The target is an anti-sigma factor antagonist from Chloroflexota, possibly a single domain of a longer protein. Its binding site is mostly helical, with a hydrophobic patch bordered by polar and charged side chains. The binder is a 113-residue nanobody, numbered sequentially along its chain and not by an antibody convention. All structures and binding effects described here are inferred by computation, not observed in experiments.

Target sequence: MNITSHEQDDVMIVTLDGRVDSEGAIDLDLALQTALLEGHYKLILDMANVRYLNSAGLRTLADVLTQSRDHDGDLKLVSLNPKVERVFQIIGFDKFFNIYSDLDSAISAFS

Starting nanobody: QVQLQESGGGLVQAGGSLRLSCAASGNTSGTNFMGWYRQAPGKEREFVAAIDRSGRTAYADSVKGRFTISRDNAKNTVYLQMNSLKPEDTAVYYCASALPGYWGQGTQVTVSS

Modelled complex:
């Protein structure tokens, strides 16, 4: 799985491309935990090219959400595919996370 | 692995109250996000309520205002206070840690009319 990031103002945008399987979940956790350690608490995760998300990946998202909010930030999610969105609805994550259809909406929501 | 044990279910008349408990033991490092889910006969399991370690909560629309989720982090225990119970709340209630694969055995709640 490929992970890239860039900062726009005080918001860090993390872009995922691939599968959050066993290896992908380790990569995702490392990338997001590193961002938190560097003091980035306003996070956007662009998931437009994420085809699969396992339970370890979901746990990472929940942990990072709590940590970012504890520092008056947030983890905003962008462009969930229908299969991932259905998993979110089943477990109740759609009621916990702020989820957007596009990147510009998520960036604007931090303003 | 985390072990989850639900308790507090039973038979109650409509309009009554019950309090469910979910005690977590074993490897509790994954218990940041805890939730309650329920499954009525012939239906799919559905979300009821969730809470994170900082006390932030979310509820299904069908239980909002009637159910309250809470937690005691020192006891690794999550509670579901269920007030104004309706026959439609009849289900097996499951506690879960963050995600699929870590479910308790379930506790039966039966609400009679």
């Amino acid at each position: 799985m490929n992970i890239t990031s860039h900062e726009q103002d005080d918001v860090m945008i993390v872009t995922l491309d691939g599968r959050v399987d066993s290896e992908g979940a380790i990569d995702l956790d490392l990338a997001l935990q590193t961002a938190l350690l560097e003091g980035h608490y306003k996070l956007i995760l662009d998931m437009a090219n994420v085809r699969y998300l396992n339970s370890a990946g979901l746990r990472t998202l929940a942990d990072v959400l709590t940590q970012s909010r504890d520092h008056d930030g947030d983890l905003k999610l962008v462009s969930l595919n229908p299969k991932v969105e259905r998993v979110f609805q089943i477990i109740g994550f759609d009621k916990f996370f702020n989820i957007y259809s596009d990147l510009d909406s998520a960036i604007s929501a931090f303003s | 692995q985390v072990q989850l044990q639900e308790s507090g279910g039973g038979l109650v008349q409509a309009g009554g109250s019950l309090r469910l408990s979910c005690a977590a033991s074993g490897n509790t490092s994954g218990t940041n996000f805890m939730g309650w889910y329920r499954q009525a006969p012939g239906k799919e399991r559905e979300f009821v309520a969730a809470i994170d370690r900082s006390g932030r909560t979310a509820y299904a629309d069908s239980v909002k205002g009637r159910f309250t989720i809470s937690r005691d982090n020192a006891k690794n225990t999550v509670y579901l206070q269920m007030n104004s119970l309706k026959p439609e709340d009849t289900a097996v209630y499951y506690c879960a840690s963050a995600l699929p694969g870590y479910w308790g055995q379930g506790t039966q709640v039966t609400v009679s009319s």

In the starting model, the nanobody's Phe33, Tyr37, Phe47, Ala50 and Ala58 cover a target surface that includes Ile91, Phe93 and Phe96. CDR2 residues 52 to 56 face the target's Thr66, Arg69 and Asp70, while Leu99 of CDR3 rests against its Ser55 and Arg59. Each round modifies the incumbent, the best design so far, and is compared with it. Substitutions are always in the nanobody.

## Round 1: Gly30 and Ile51

With Gly30 to Tyr in CDR1 and Ile51 to Tyr in CDR2, the design ranks far lower. The original residues only graze the target's Arg59 and Phe96, respectively, and the variant has no reliable binding pose. The added rings may disturb the nanobody's own loops, but their effects cannot be separated. The starting design remains the incumbent.

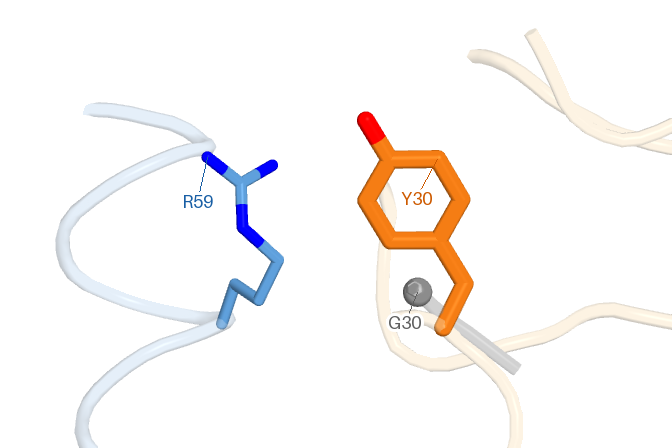
Gly30 to Tyr near the target's Arg59, with the old residue gray, the new one orange and target residues blue. Throughout, dashed lines are the polar contacts of just the one model drawn; the description keeps to bonds found in a majority of the models.

## Round 2: Arg53

Arg53 to Val, in CDR2, reduces predicted binding. Arginine lies against the target's Thr66 and forms a salt bridge with Asp70, whereas the short, uncharged valine only brushes Thr66. The nanobody's Asn32 also loses its hydrogen bond to Thr66. This polar edge seems to suit a longer side chain, and arginine is kept.

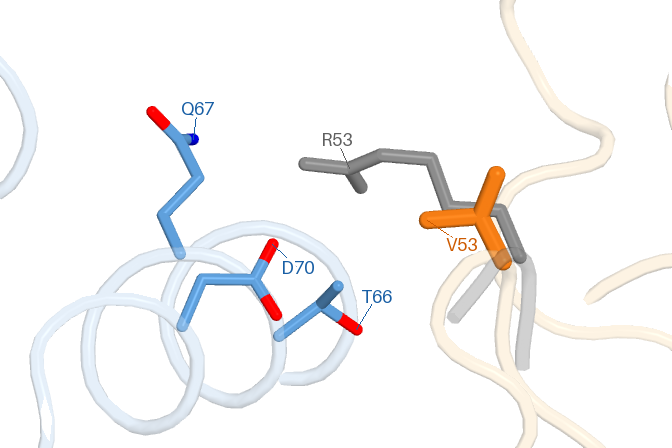
Arg53 to Val beside the target's Thr66, Gln67 and Asp70.

## Round 3: Ala58

For Ala58 to Asp, in CDR2, the predicted effect is strongly negative. The alanine methyl group sits against the target's Lys95 and Phe96, and with aspartate no dependable pose emerges. Although the lysine offers an opposite charge, pressing a carboxylate against a phenyl ring and away from water probably costs more than pairing could return. Alanine stays.

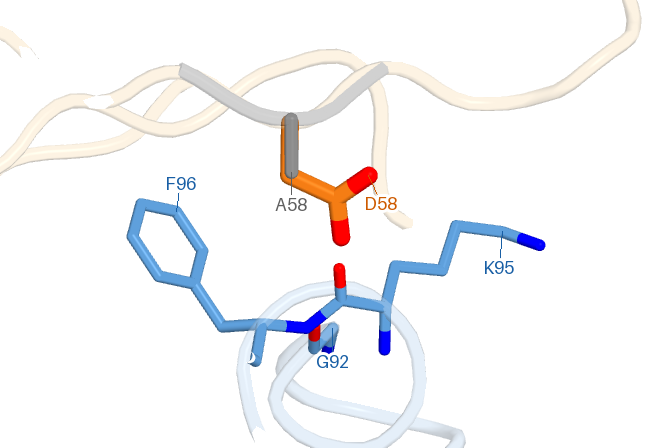
Ala58 to Asp, overlaid on the earlier design's pose, with the target's Gly92, Lys95 and Phe96.

## Round 4: Ala50 and Ala58

When Ala50 to Phe accompanies Ala58 to Asp in CDR2, computed binding goes down sharply. Both alanines contact the target's Phe96 in the incumbent, and the variant cannot be placed with confidence. Asp58 does this much on its own, so the round shows only that Phe50 does not rescue it. Both substitutions are dropped.

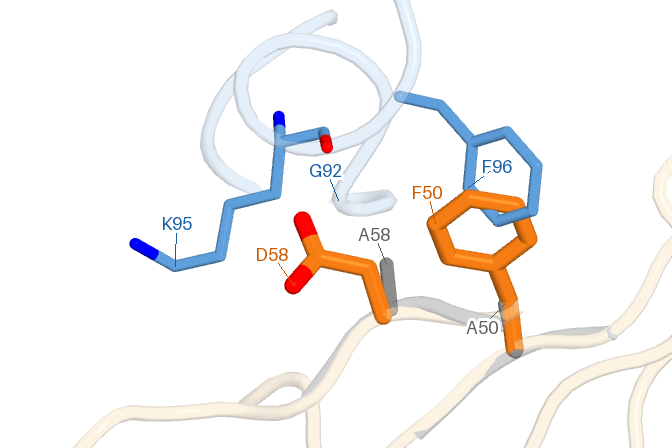
Ala50 to Phe and Ala58 to Asp, overlaid on the earlier design's pose, near the target's Gly92, Lys95 and Phe96.

## Round 5: Leu99

Leu99 to Val, in CDR3, improves predicted binding. Both side chains pack against the target's Ser55 and Arg59, so the contacts do not explain the gain. Valine remains hydrophobic but is shorter and less flexible, which may let the loop settle more easily against the helix. The Val99 design becomes the incumbent.

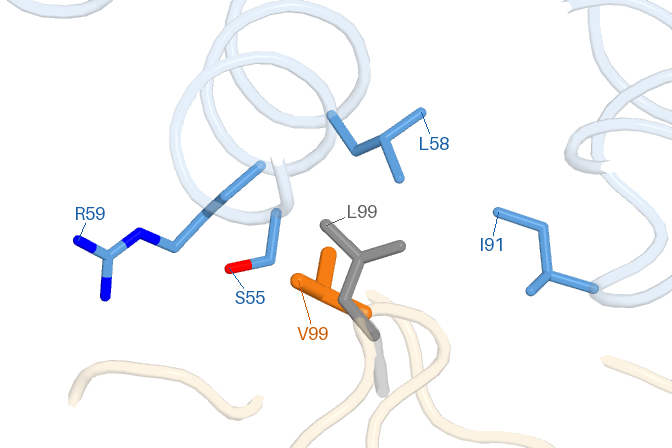
Leu99 to Val with the target's Ser55, Leu58, Arg59 and Ile91.

## Round 6: Asp52

The variant carrying Asp52 to Glu, in CDR2, ranks far lower. Glutamate preserves both the charge and the hydrogen bond to the target's Thr66, but its neighbors suffer. The nanobody's Ser54 loses its hydrogen bond to the target's Asp70. Arg56 loses its salt bridge to Asp70 and its hydrogen bond to the Arg69 backbone, and now lies close to the like charge of Arg69. One extra methylene group appears enough to put the loop out of register, and aspartate is retained.

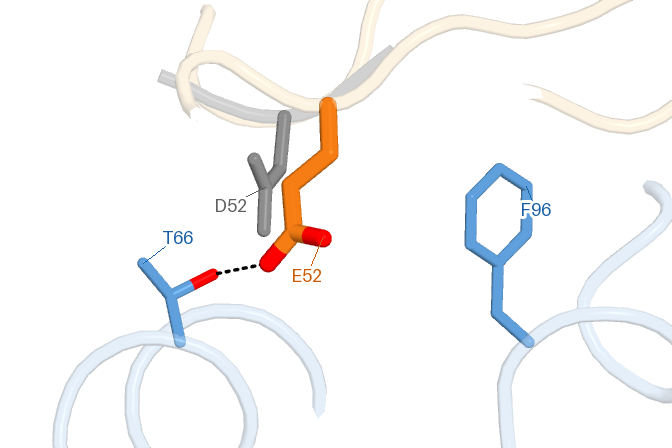
Asp52 to Glu beside the target's Thr66 and Phe96.

## Round 7: Ala98

Ala98 to Tyr, in CDR3, has a large negative predicted effect. Alanine contacts the target's Phe93, and tyrosine reaches Ile91 as well. The wider contact does not account for the decline, though the ring may crowd a space that a methyl group already fills. The incumbent stands.

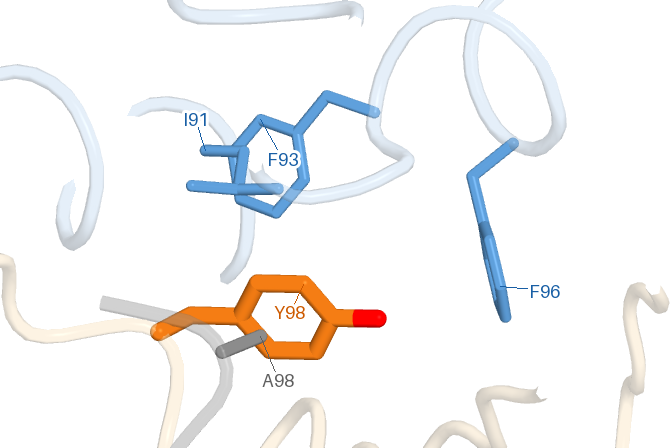
Ala98 to Tyr among the target's Ile91, Phe93 and Phe96.

## Round 8: Ser54 and Thr57

Predicted binding is greatly reduced by Ser54 to Leu together with Thr57 to Tyr, both in CDR2. Serine hydrogen bonds to the target's Asp70, while threonine makes only marginal contact with Phe96. The variant yields no trustworthy pose. Leucine cannot replace the serine hydroxyl as a partner for the carboxylate, which is a plausible cause, but Tyr57 may contribute too. Neither is carried forward.

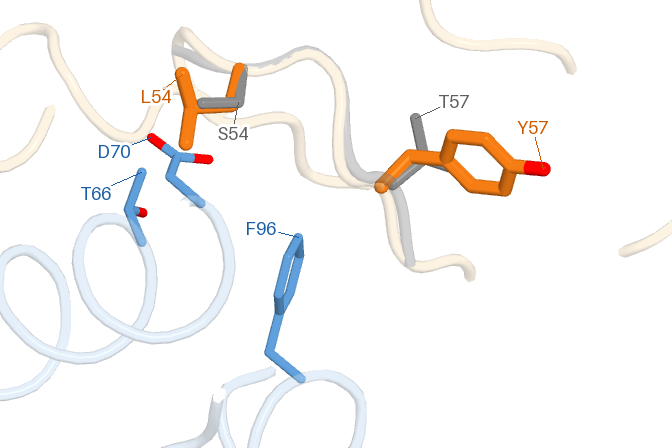
Ser54 to Leu and Thr57 to Tyr, overlaid on the earlier design's pose, with the target's Thr66, Asp70 and Phe96.

## Round 9: Arg56 and Gly101

With Arg56 to Tyr in CDR2 and Gly101 to Ser in CDR3, computed binding goes up. Tyrosine gives up the salt bridge to the target's Asp70, but keeps the hydrogen bond to the Arg69 backbone and packs against both Arg69 and Phe96. Ser101 lightly touches the target's Arg59, where glycine had no steady contact. The nanobody's Asp52 also gains packing on Thr66, and Pro100 on Ile91.

A neutral ring may suit the space between an arginine and a phenylalanine better than another positive charge does, although neither substitution is isolated here. Both enter the incumbent.

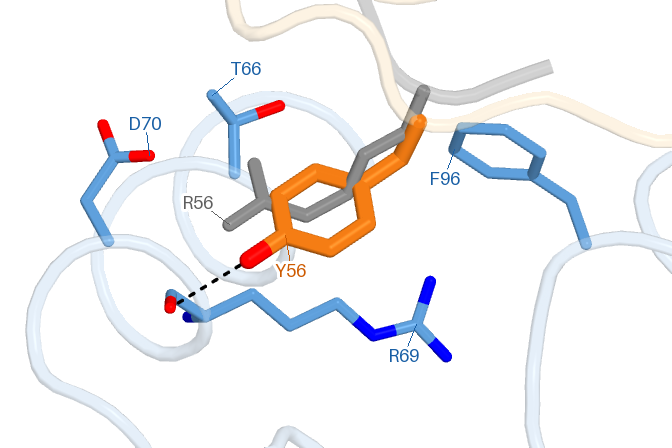
Arg56 to Tyr with the target's Thr66, Arg69, Asp70 and Phe96.

## Round 10: Ala50 and Asp52

Combining Ala50 to Leu with Asp52 to Val in CDR2 gives a design that ranks much lower. Leucine reaches the target's Phe93 and Phe96, where alanine only skims Phe96 in this incumbent. Valine keeps the packing on Thr66 and Phe96 but cannot hydrogen bond to Thr66.

Elsewhere in the nanobody, Phe33 trades the target's Phe93 for Ala62, and Tyr56 gains a hydrogen bond to Asp70. Asn32 and Ser54 lose their hydrogen bonds to Thr66 and Asp70, respectively. The added hydrophobic contact apparently cannot offset the disrupted polar network, and the pair is set aside.

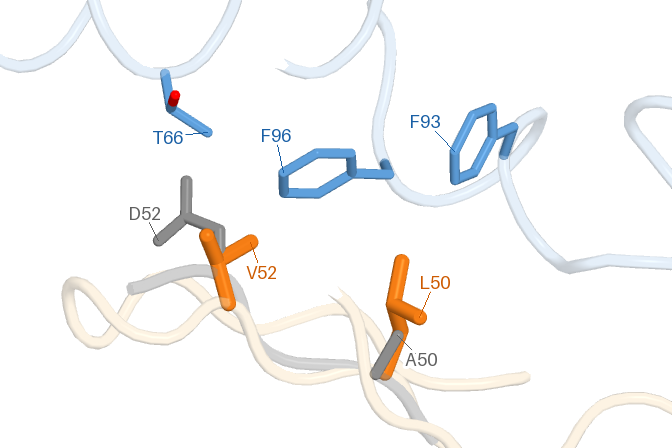
Ala50 to Leu and Asp52 to Val against the target's Thr66, Phe93 and Phe96.

## Round 11: Ser54 and Ser101

The predicted effect of Ser54 to Phe in CDR2 with Ser101 to Val in CDR3 is strongly negative. The serines provide a hydrogen bond to the target's Asp70 and a faint contact with Arg59, respectively, and the variant's placement is uncertain. As in round 8, a bulky nonpolar group replaces the hydroxyl facing Asp70. The recurrence points to position 54, though a second substitution is present each time. Both serines remain.

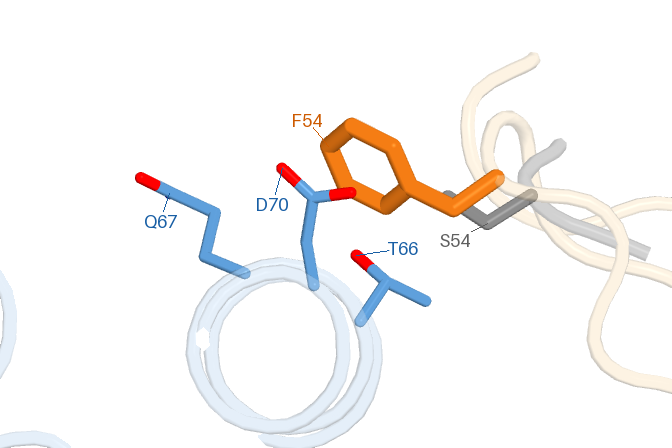
Ser54 to Phe near the target's Thr66, Gln67 and Asp70.

## Round 12: Phe33 and Tyr56

After Phe33 to Gln in CDR1 and Tyr56 to Arg in CDR2, computed binding goes down steeply. Phenylalanine packs against the target's Phe93 and Phe96, whereas glutamine retains only Phe96. Arg56 recovers its salt bridge to Asp70 and keeps its Arg69 contacts, but leaves Phe96. The pose shifts, and the nanobody's Asp52 stops packing on Thr66. Since earlier incumbents accommodate Arg56, losing the ring at position 33 is the likelier main cause, though it is not tested alone. Neither change is adopted.

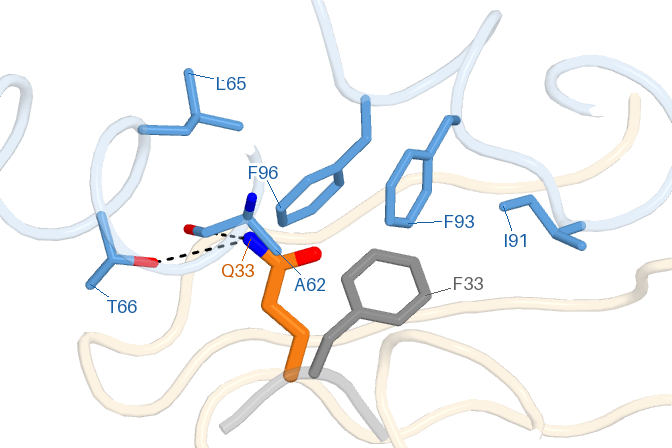
Phe33 to Gln with the target's Ala62, Leu65, Thr66, Ile91, Phe93 and Phe96.

## Round 13: Asp52

Asp52 to Lys leaves predicted binding much reduced. The CDR2 aspartate hydrogen bonds to the target's Thr66 and fits against Thr66 and Phe96, while the lysine variant finds no convincing pose. Charge reversal may matter, but glutamate also fares poorly, which suggests that length is a constraint in itself. Aspartate stays.

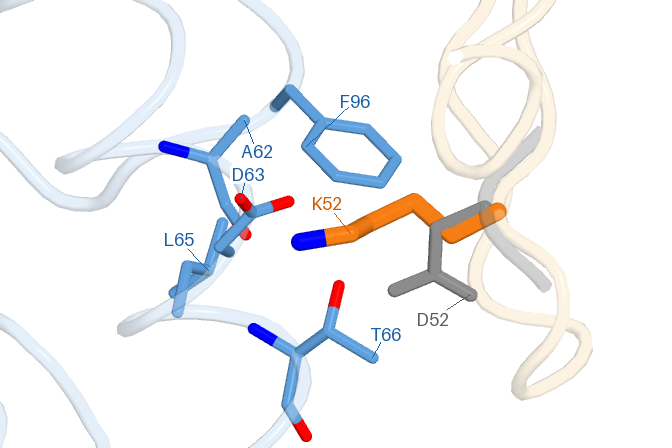
Asp52 to Lys, overlaid on the earlier design's pose, with the target's Ala62, Asp63, Leu65, Thr66 and Phe96.

## Round 14: Phe33

With Phe33 to Trp alone, the nanobody ranks far lower. The CDR1 phenyl ring sits against the target's Phe93 and Phe96, and no reliable complex is predicted with tryptophan. Aromatic character is evidently not sufficient, and the larger indole probably exceeds the available room. The incumbent keeps Phe33.

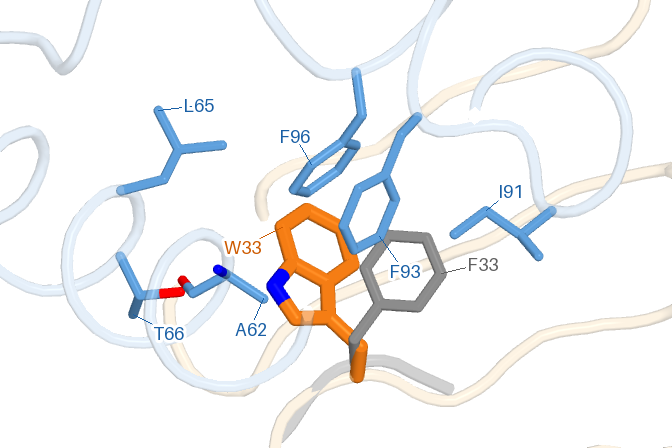
Phe33 to Trp, overlaid on the earlier design's pose, among the target's Ala62, Leu65, Thr66, Ile91, Phe93 and Phe96.

## Round 15: Ala58 and Ser101

Predicted binding is essentially unchanged by Ala58 to Gly in CDR2 with Ser101 to Glu in CDR3. Removing the methyl group leaves only slight contact with the target's Lys95 and Phe96, while glutamate turns a passing contact with Arg59 into a salt bridge. A loss and a gain may cancel, or both may be minor. The incumbent is retained.

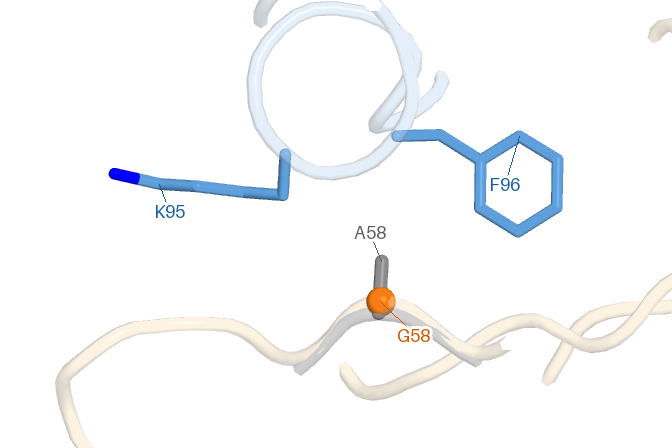
Ala58 to Gly beside the target's Lys95 and Phe96.

## Round 16: Gly30 and Tyr56

For Gly30 to Leu in CDR1 with Tyr56 to His in CDR2, the predicted effect is positive. Leucine grazes the target's Arg59, where glycine has no steady contact in the incumbent. Histidine keeps the packing against Arg69 and Phe96 but loses the hydrogen bond to the Arg69 backbone, suggesting that this bond is dispensable. The contacts do not clearly explain the gain or assign it to either substitution. This variant becomes the incumbent.

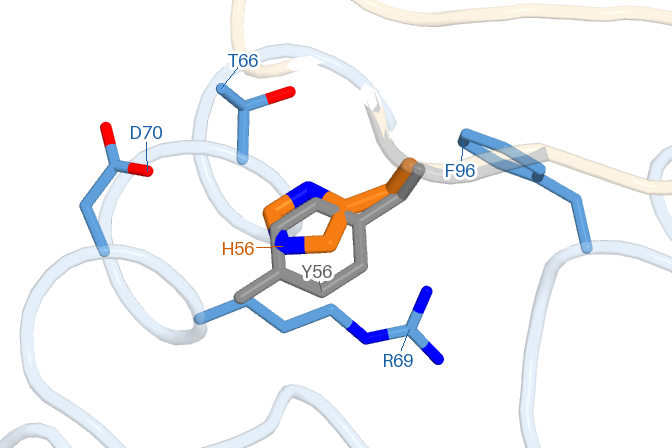
Tyr56 to His with the target's Thr66, Arg69, Asp70 and Phe96.

## Round 17: Phe33 and Asp52

Computed binding goes down sharply with Phe33 to Trp in CDR1 and Asp52 to His in CDR2. The original residues both contact the target's Phe96, with Phe33 also against Phe93 and Asp52 hydrogen bonded to Thr66. The variant has no well-supported pose. Trp33 alone behaves this way in round 14, so the effect of His52 is unresolved. Both are discarded.

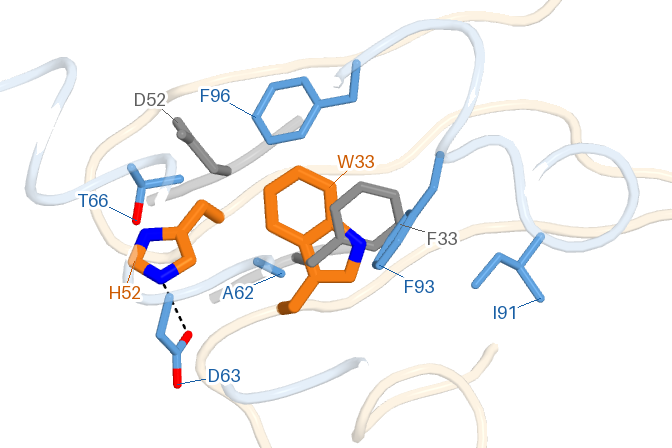
Phe33 to Trp and Asp52 to His near the target's Ala62, Asp63, Thr66, Ile91, Phe93 and Phe96.

## The best design and what the target favors

The round 16 design is the best overall and ranks far higher than the start, with a confidently predicted interface. It carries Gly30 to Leu, Arg56 to His, Leu99 to Val and Gly101 to Ser.

Final nanobody: QVQLQESGGGLVQAGGSLRLSCAASGNTSLTNFMGWYRQAPGKEREFVAAIDRSGHTAYADSVKGRFTISRDNAKNTVYLQMNSLKPEDTAVYYCASAVPSYWGQGTQVTVSS

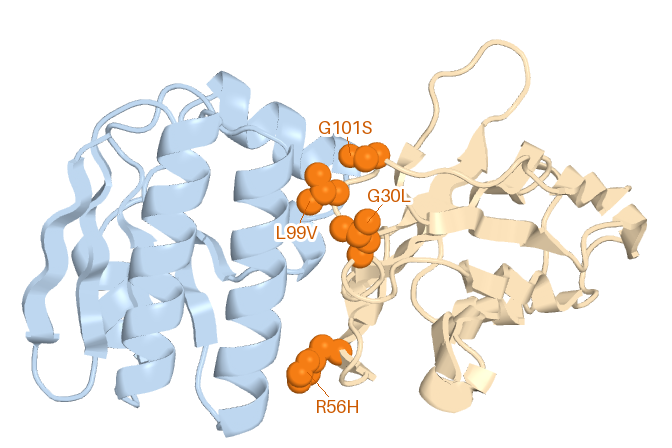
The final complex, with the target pale blue, the nanobody pale orange and side chains that differ from the start as orange spheres.

The predictions favor a close fit over the target's Ile91, Phe93 and Phe96. On the nanobody, this means phenylalanine at position 33, small residues at 58 and 98 and probably 50, and a compact valine at 99, which in the final model meets the target's Leu58, Arg59 and Phe93. The nanobody's Tyr37, Phe47 and Pro100 cover Ile91, and its Glu44 and Asp61 form salt bridges with the target's Arg86 and Lys95, although none of these five is varied.

Along the polar edge, the predictions favor the nanobody's short Asp52 and Ser54 as hydrogen-bond partners for the target's Thr66 and Asp70, with Asn32 bonding to Asp63 and Thr66. Arginine is preferred to valine at position 53, though only its packing on Thr66 persists in the final model. Both improved designs that alter position 56 place a ring against the target's Arg69 and Phe96, each alongside another substitution.

The changes to avoid, by these predictions, are larger rings at positions 33 and 98, a carboxylate at 58, a longer side chain at 52 and, less certainly, glutamine at 33 or nonpolar residues at 52 and 54. Extra contact alone is a poor guide at this site, where side chains of the appropriate size appear to matter more.